Scientist: The binder covers a patch of strands and adjoining loops on a DUF1653 domain-containing protein from Pullulanibacillus. The target sequence is: MDYEKHQKGYEFKATYSHLNHSGLLFIRNETDGSLVRELPFPCQFEKITEEEVQKAINGFFEQIEER

The starting antibody Fv is: VH: QVQLQQPGAEVVKPGASVRLSCKASGYTFTDFYMNWVKQRPGQGLEWIGNIDPDNGNTNHNEKFKSKATLTADTSSSTAYMQLSSLTSDDSAVYYCARLDIAAPYFEYWGQGTTLTVSS VL: DVQMTQSPASLSVSVGETVTITCRASENINIFLAWYQQKQGKSPQLLVYAADNLAAGVPSRFSGSGSGTQYSLKINSLQSEDFGSYYCQHLDTYPLTFGSGTKLEIK

Predicted starting complex, target first:
């Protein structure tokens, strides 16, 4: 796993998927470790960057706040 | 419900060709790659290849590239695998399985077709 | 091509024991590894994906772990319904290779 961050009660892990031609963000509940969702995100190159991952994280929080 | 429906058995003679089918239902057929997997009696799983039904593009395990031809018919939501120049080594169970590329894994499998190549 | 080395090839164990099955990839597969269970005469069933994510409906006594080239499936407190064959598969790049399998038998 190329990236890991803990934010607002979630664990975020990210890597690049060669099959999907995109980044993949794995989002877990920090308390019980259950997977919340897998979220693909666009990458400019065949690797993830911190900026691209943070944009995907921000998009996740925007989605759950609309509920 | 996602279902992948395969005929249970096929019996063919050496040297012939056979076309195995996998009919999909319960999802949008063109959104997912369809994969084929071989299992000889008492043996492990071998990935043969897959097809993107949206455009007809294929990927093959090199071992099977000359043996297996993969096609898809979007009007019937059916994937096909043609096996050519059959020998006893081709006697096996053949599964179709849907690739969920976003995660990736094979969650939905057909029941398998048992192919017997017999003289 | 990525090669998958799965061990052991077979195990004979009792109900209630803890079992660990391992897969080694010949190159880094970036956690893109799935585990499948296959019972005699049935299609394979997904247990674990992306190294450590349990598929829906899979009992919590199953767990996956690993990264890079080394991966494991652990079964705690084995139950009678857990006997069968287990396969790993990498899904990083083509071809999507399976491990050779592990047959888990009742002692």
């Amino acid at each position: 796993m190329d990236y890991e961050k803990h934010q607002k009660g979630y664990e975020f892990k990210a890597t690049y998927s060669h099959l999907n031609h995109s980044g993949l963000l794995f989002i877990r509940n920090e308390t019980d470790g259950s997977l919340v969702r897998e979220l693909p995100f666009p990458c400019q190159f065949e690797k993830i960057t911190e900026e691209e991952v943070q944009k995907a994280i921000n998009g996740f929080f925007e989605q759950i706040e609309e509920r | 419900q996602v279902q992948l429906q395969q005929p249970g058995a096929e019996v063919v003679k050496p040297g012939a060709s056979v076309r195995l089918s996998c009919k999909a239902s319960g999802y949008t057929f063109t959104d997912f790659y369809m994969n084929w997997v071989k299992q000889r009696p008492g043996q492990g799983l071998e990935w043969i290849g897959n097809i993107d039904p949206d455009n007809g593009n294929t990927n093959h395990n090199e071992k099977f590239k000359s043996k297996a031809t993969l096609t898809a018919d979007t009007s019937s939501s059916t994937a096909y695998m043609q096996l050519s120049s059959l020998t006893s080594d081709d006697s096996a169970v053949y599964y179709c399985a849907r690739l969920d590329i976003a995660a990736p894994y094979f969650e939905y499998w057909g029941q398998g077709t048992t192919l017997t190549v017999s003289s | 091509d990525v090669q998958m080395t799965q061990s052991p090839a077979s195990l004979s164990v009792s109900v209630g024991e803890t079992v660990t099955i391992t897969c080694r990839a010949s190159e880094n597969i970036n956690i893109f590894l799935a585990w499948y269970q296959q019972k005699q005469g049935k299609s394979p069933q997904l247990l674990v994906y992306a190294a450590d994510n349990l598929a829906a409906g899979v009992p919590s006594r199953f767990s996956g772990s690993g990264s890079g080239t080394q991966y494991s499936l652990k079964i705690n407190s084995l139950q009678s319904e857990d006997f069968g064959s287990y396969y790993c598969q990498h899904l990083d790049t083509y071809p999507l290779t399976f491990g050779s399998g592990t047959k888990l038998e009742i002692k």

What does that surface offer?

Colleague: The strands present hydrophobic L24 and F26 along with charged R28 and E38, while the loops supply H18, L19 and N20. Target residues carry no prefix, H: and L: mark the antibody's heavy and light chains, and numbering is sequential along each chain. Every structure and outcome here comes from computational prediction rather than measurement.

Scientist: L:F32 lies against T15, Y16, S17 and L24, and L:L96 against L19. What does L:F32H/L:L96T do?

Colleague: It is predicted to be severely damaging, with no reliable placement of the antibody. Both substitutions make hydrophobic contacts more polar, a plausible cause, though their effects cannot be separated.

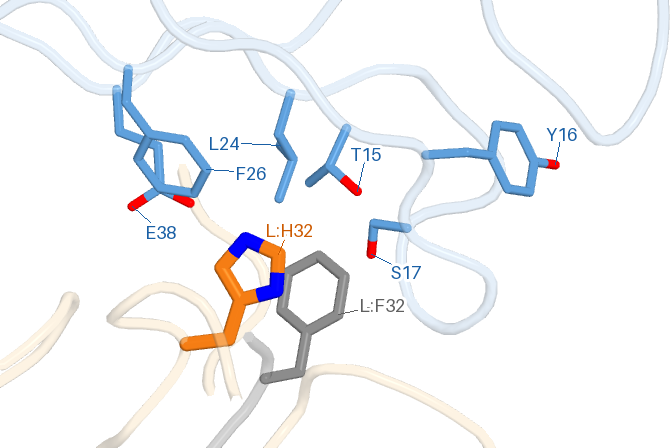
L:F32H is shown near T15, Y16, S17, L24, F26 and E38, with the old side chain gray, the new one orange and target residues blue. Dashes in these pictures mark polar contacts in a single prediction; only those that persist from model to model count as bonds in the text.

Scientist: H:A103, in the third heavy-chain binding loop, touches E38. How does H:A103P fare?

Colleague: It ranks higher and becomes the working design. Proline keeps E38 and reaches F26, while L:I31 gains contact with T15. The ring probably adds nonpolar packing and may stiffen the loop.

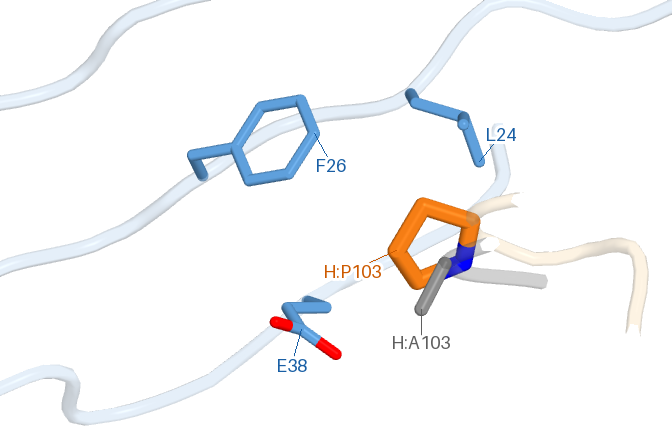
H:A103P is shown with L24, F26 and E38.

Scientist: H:I101 rests on N20, and the framework residue L:Y49 packs against E38 and hydrogen-bonds to it. What about H:I101V/L:Y49N?

Colleague: That candidate is predicted to bind far worse. Valine still meets N20, but asparagine only grazes E38. Although L:N53 picks up a hydrogen bond to E38, it may be a poor replacement for the tyrosine's bond and ring together.

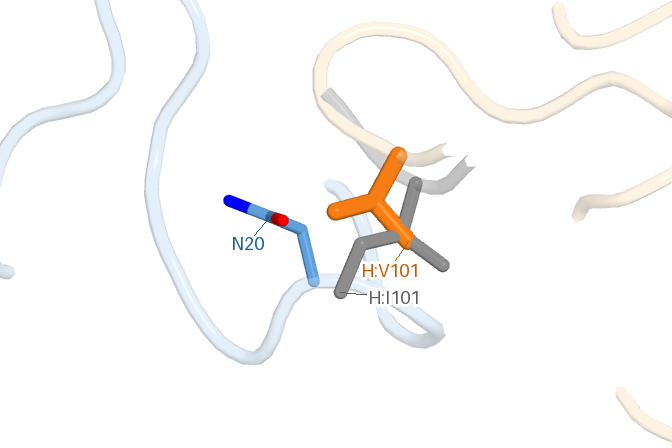
H:I101V is shown beside N20.

Scientist: H:L99 just brushes L19, and L:T93 sits against H18. And with H:L99F/L:T93Y?

Colleague: The pair is inferior by the score. Phenylalanine packs against L19 and tyrosine adds a hydrogen bond to H18, but the salt bridge from L:D52 to R28 disappears. The larger rings may shift the antibody's seating.

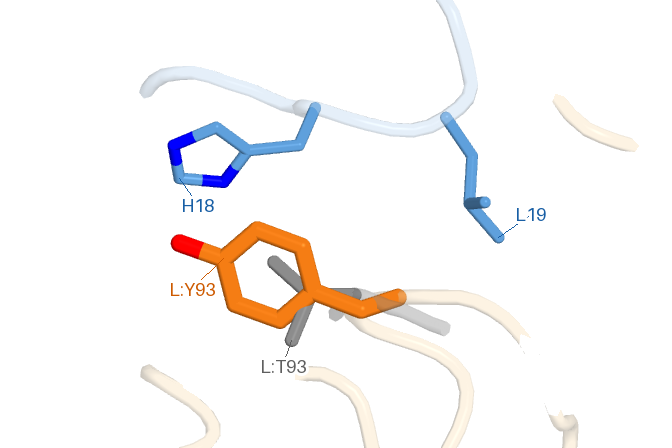
L:T93Y is shown with H18 and L19.

Scientist: L:F32Y/L:Y94R changes the ring on T15, Y16, S17 and L24, and a tyrosine on L19. What happens?

Colleague: It is predicted to destabilize the complex greatly, and no dependable binding arrangement emerges. Arginine brings charge to a hydrophobic contact, and the added hydroxyl at L:32 may lack room. Either could be responsible.

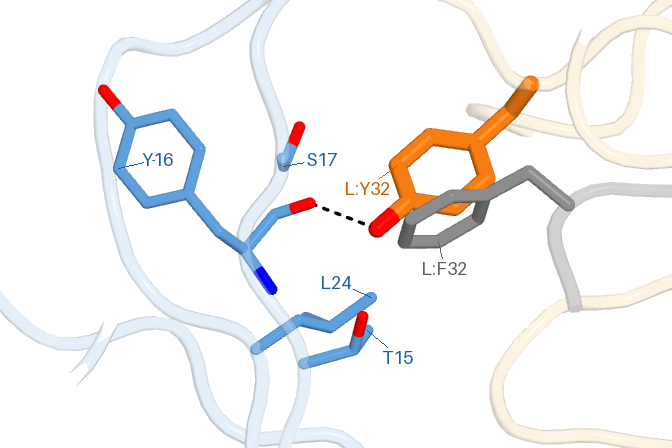
L:F32Y is shown with T15, Y16, S17 and L24.

Scientist: L:Y49 bonds to E38, whereas L:L91 hardly reaches L19. How does L:Y49M/L:L91I compare?

Colleague: It ranks far lower, and its position on the target is uncertain. Methionine cannot donate the tyrosine's hydrogen bond, and isoleucine branches closer to the backbone than leucine, which might disturb the loop.

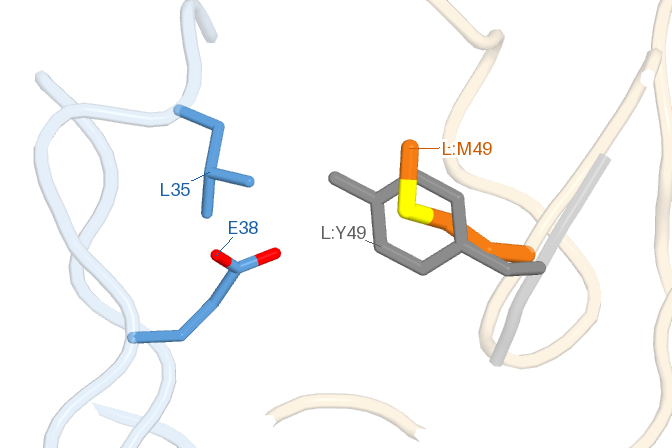
L:Y49M is shown with L35 and E38.

Scientist: L:A50 sits against F26. What does L:A50F give?

Colleague: A much worse predicted binder. The new ring touches T15 and F26, and L:N53 also reaches F26, but L:I31 loses its packing on F26 and L:Y49 its packing on E38. The bulk seems to displace its neighbors.

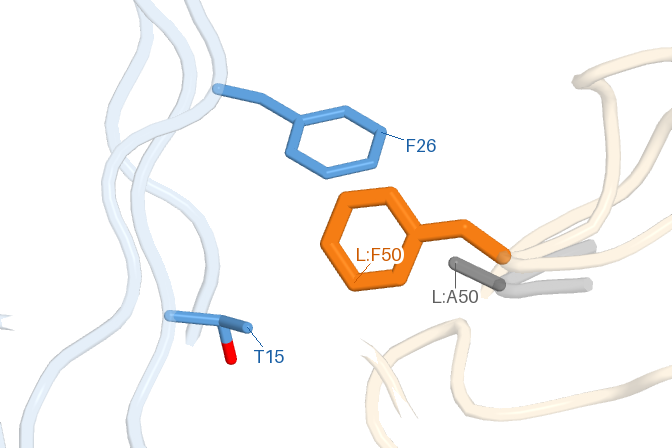
L:A50F is shown with T15 and F26.

Scientist: H:I101 contacts N20, while L:N30 only skims D2, T15, Y16 and H18. What about H:I101L/L:N30D?

Colleague: This is predicted to be advantageous, and both substitutions join H:A103P in the working design. Leucine spans L19 and N20. Aspartate packs against T15 and hydrogen-bonds to it and to the M1 backbone, despite the like charge of nearby D2. H:A102 also reaches P40. These gains apparently outweigh losing the L:D52 salt bridge and the contact between L:I31 and T15, but neither substitution can be credited alone.

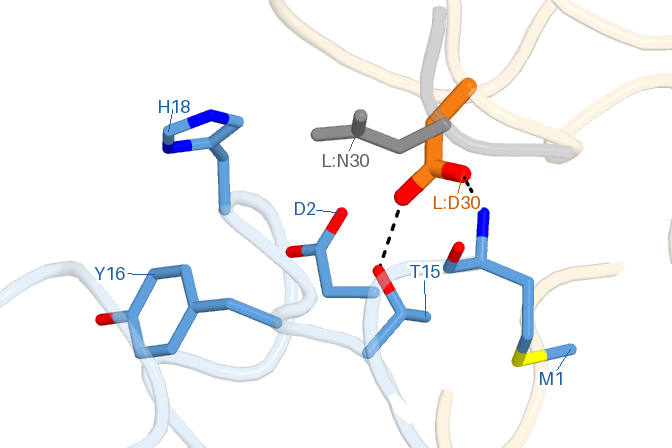
L:N30D is shown with M1, D2, T15, Y16 and H18.

Scientist: Back at L:A50, against F26, what does L:A50G do?

Colleague: It ranks lower. Glycine makes no lasting contact with the target. Taken with the phenylalanine result, this suggests that a methyl group is about the size this space accepts.

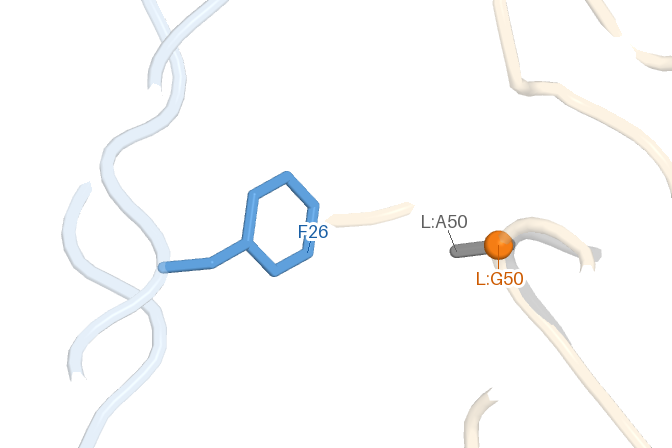
L:A50G is shown beside F26.

Scientist: L:D30 bonds to M1 and T15, and L:F32 covers T15 through S17 plus L24. How about L:D30H/L:F32H?

Colleague: The candidate is predicted to bind worse. L:H30 makes only a backbone hydrogen bond with T15. L:H32 bonds to the Y16 backbone and touches S17, but gives up T15 and L24. L:I31 regains T15, while the heavy chain loses packing on N20 and P40. The new polar contacts probably do not repay those losses.

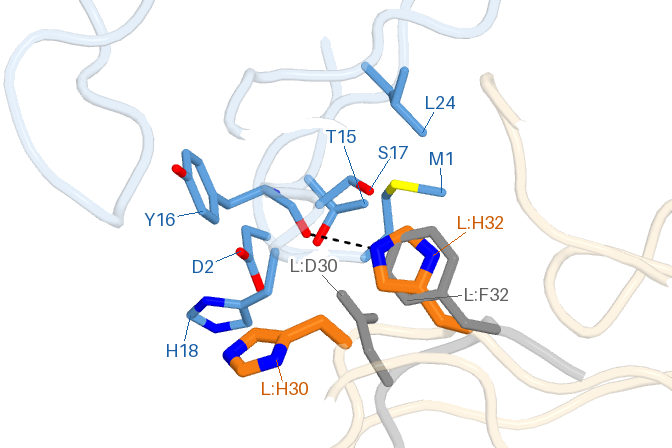
L:D30H and L:F32H are shown with M1, D2, T15, Y16, S17, H18 and L24.

Scientist: L:I31 lies on M1 and F26, and L:Y49 engages E38. What is the effect of L:I31V/L:Y49F?

Colleague: Heavily damaging, by the prediction. Valine loses F26 and barely reaches M1 and T15. Phenylalanine, lacking the hydroxyl, touches L35 instead of E38. Each trims away a group that appears useful, and a hydrogen bond gained between L:D92 and H18 does not compensate.

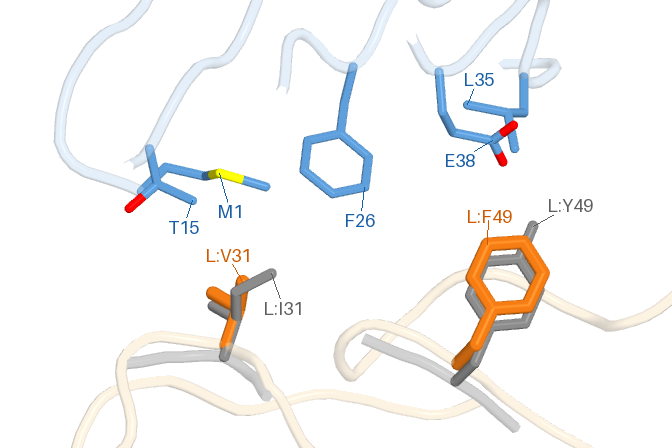
L:I31V and L:Y49F are shown with M1, T15, F26, L35 and E38.

Scientist: In the working design, L:D92 only grazes H18 and L19. What about L:D92Q?

Colleague: It is predicted to be tolerated, ranking about the same, and is not carried forward. Glutamine stays just as peripheral, so the charge here seems to matter little.

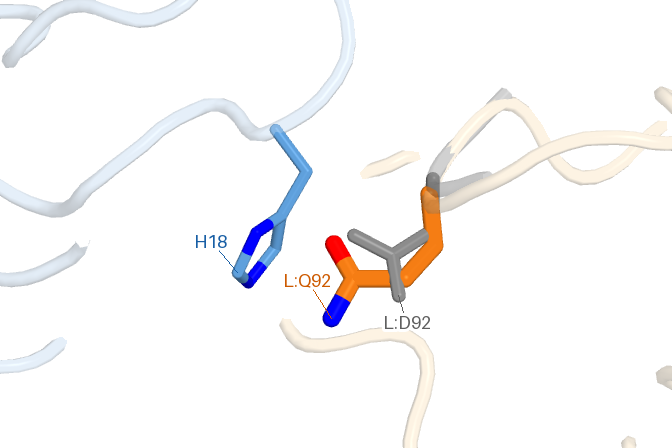
L:D92Q is shown beside H18.

Scientist: L:L91 has only a glancing contact with L19. How does L:L91G fare?

Colleague: It is far inferior by the score. The glancing contact remains and L:D92 gains a hydrogen bond to H18, so the contacts do not explain the drop. Leucine may support the surrounding loops from within the antibody.

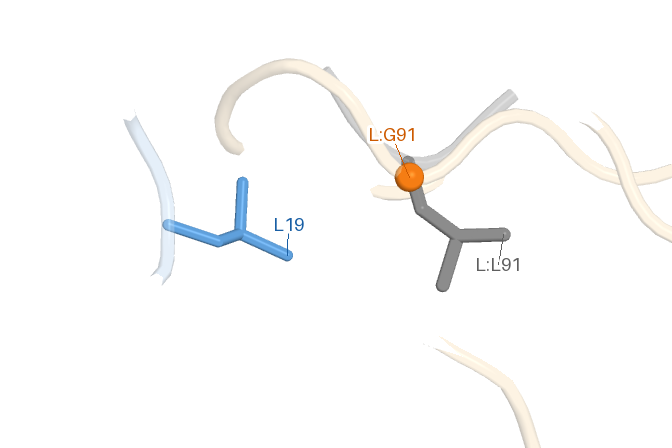
L:L91G is shown beside L19.

Scientist: And L:Y49M by itself, replacing the tyrosine that packs and bonds with E38?

Colleague: It is predicted to destabilize the complex. Methionine finds no steady partner on the target, and H:A102 leaves P40, although H:L99 now packs against L19. This isolates the tyrosine's value and fits the other replacements, all of which lose its bond to E38.

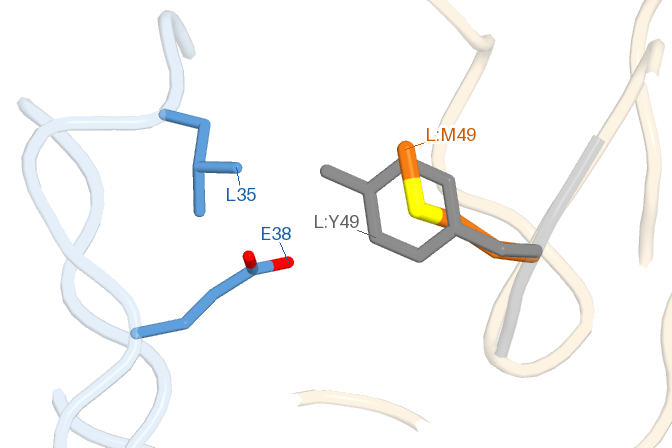
L:Y49M is shown near L35 and E38.

Scientist: H:P104 rests on L19, and L:F32 on T15, Y16, S17 and L24. What comes of H:P104I/L:F32I?

Colleague: The candidate ranks much lower, with no trustworthy placement. Hydrophobicity alone seems insufficient: isoleucine offers neither proline's backbone constraint nor phenylalanine's flat face. Which loss matters more is unresolved.

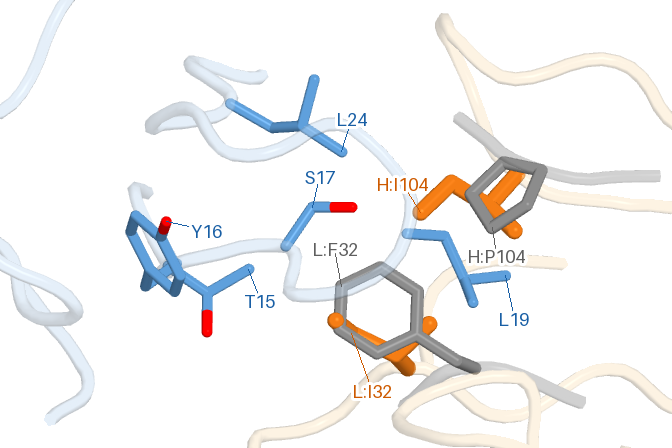
H:P104I and L:F32I are shown with T15, Y16, S17, L19 and L24.

Scientist: L:I31 touches M1 and F26, and L:Y94 touches L19. What does L:I31M/L:Y94F do?

Colleague: It is predicted to bind much worse. Phenylalanine keeps L19, but methionine holds only M1, and L:D30 loses its hydrogen bonds and its packing on T15. The L:D52 salt bridge returns without rescuing the candidate. Isoleucine may help position its loop, though the lost hydroxyl at L:94 could also contribute.

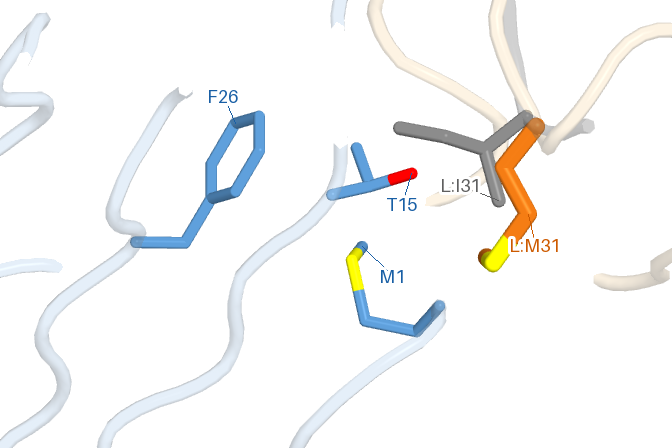
L:I31M is shown with M1, T15 and F26.

Scientist: Which design comes out best overall?

Colleague: The one carrying H:I101L/H:A103P/L:N30D, which ranks far higher than the start and has a confidently predicted interface. Its sequence is: VH: QVQLQQPGAEVVKPGASVRLSCKASGYTFTDFYMNWVKQRPGQGLEWIGNIDPDNGNTNHNEKFKSKATLTADTSSSTAYMQLSSLTSDDSAVYYCARLDLAPPYFEYWGQGTTLTVSS VL: DVQMTQSPASLSVSVGETVTITCRASENIDIFLAWYQQKQGKSPQLLVYAADNLAAGVPSRFSGSGSGTQYSLKINSLQSEDFGSYYCQHLDTYPLTFGSGTKLEIK

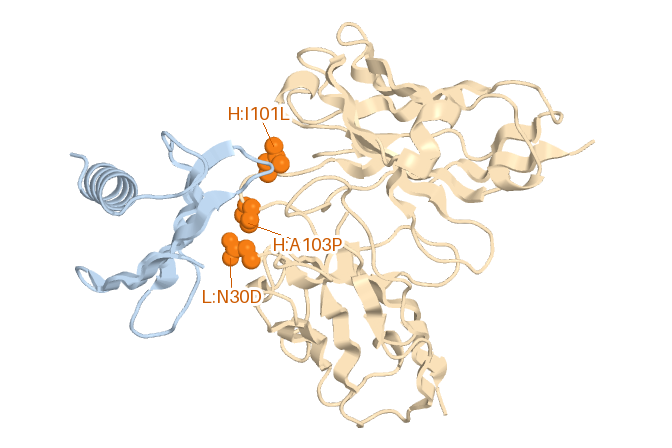
The whole final complex is shown with the target pale blue, the binder pale orange and the side chains that differ from the start as orange spheres.

Scientist: So what does this target want from a binder?

Colleague: The predictions favor nonpolar packing around L19 and F26, supported by well-placed hydrogen bonds. L19 is covered by H:L101, H:P104, L:Y94 and L:L96. F26 suits proline at H:103, branched isoleucine at L:31 and small alanine at L:50. Phenylalanine at L:32 spans T15 through S17 and L24, and tyrosine at L:49 gives E38 both a ring and a hydrogen-bond donor. At the edges, L:D30 bonds to M1 and T15, and L:N53 to R28. Several of these preferences rest on paired substitutions and are therefore less certain.

The predictions argue against a bulky ring or glycine at L:50, losing the tyrosine at L:49, and stripping the side chain from L:91, however little target it touches. L:92 accepts glutamine, but extra contacts elsewhere seem of little use when they disturb the central packing.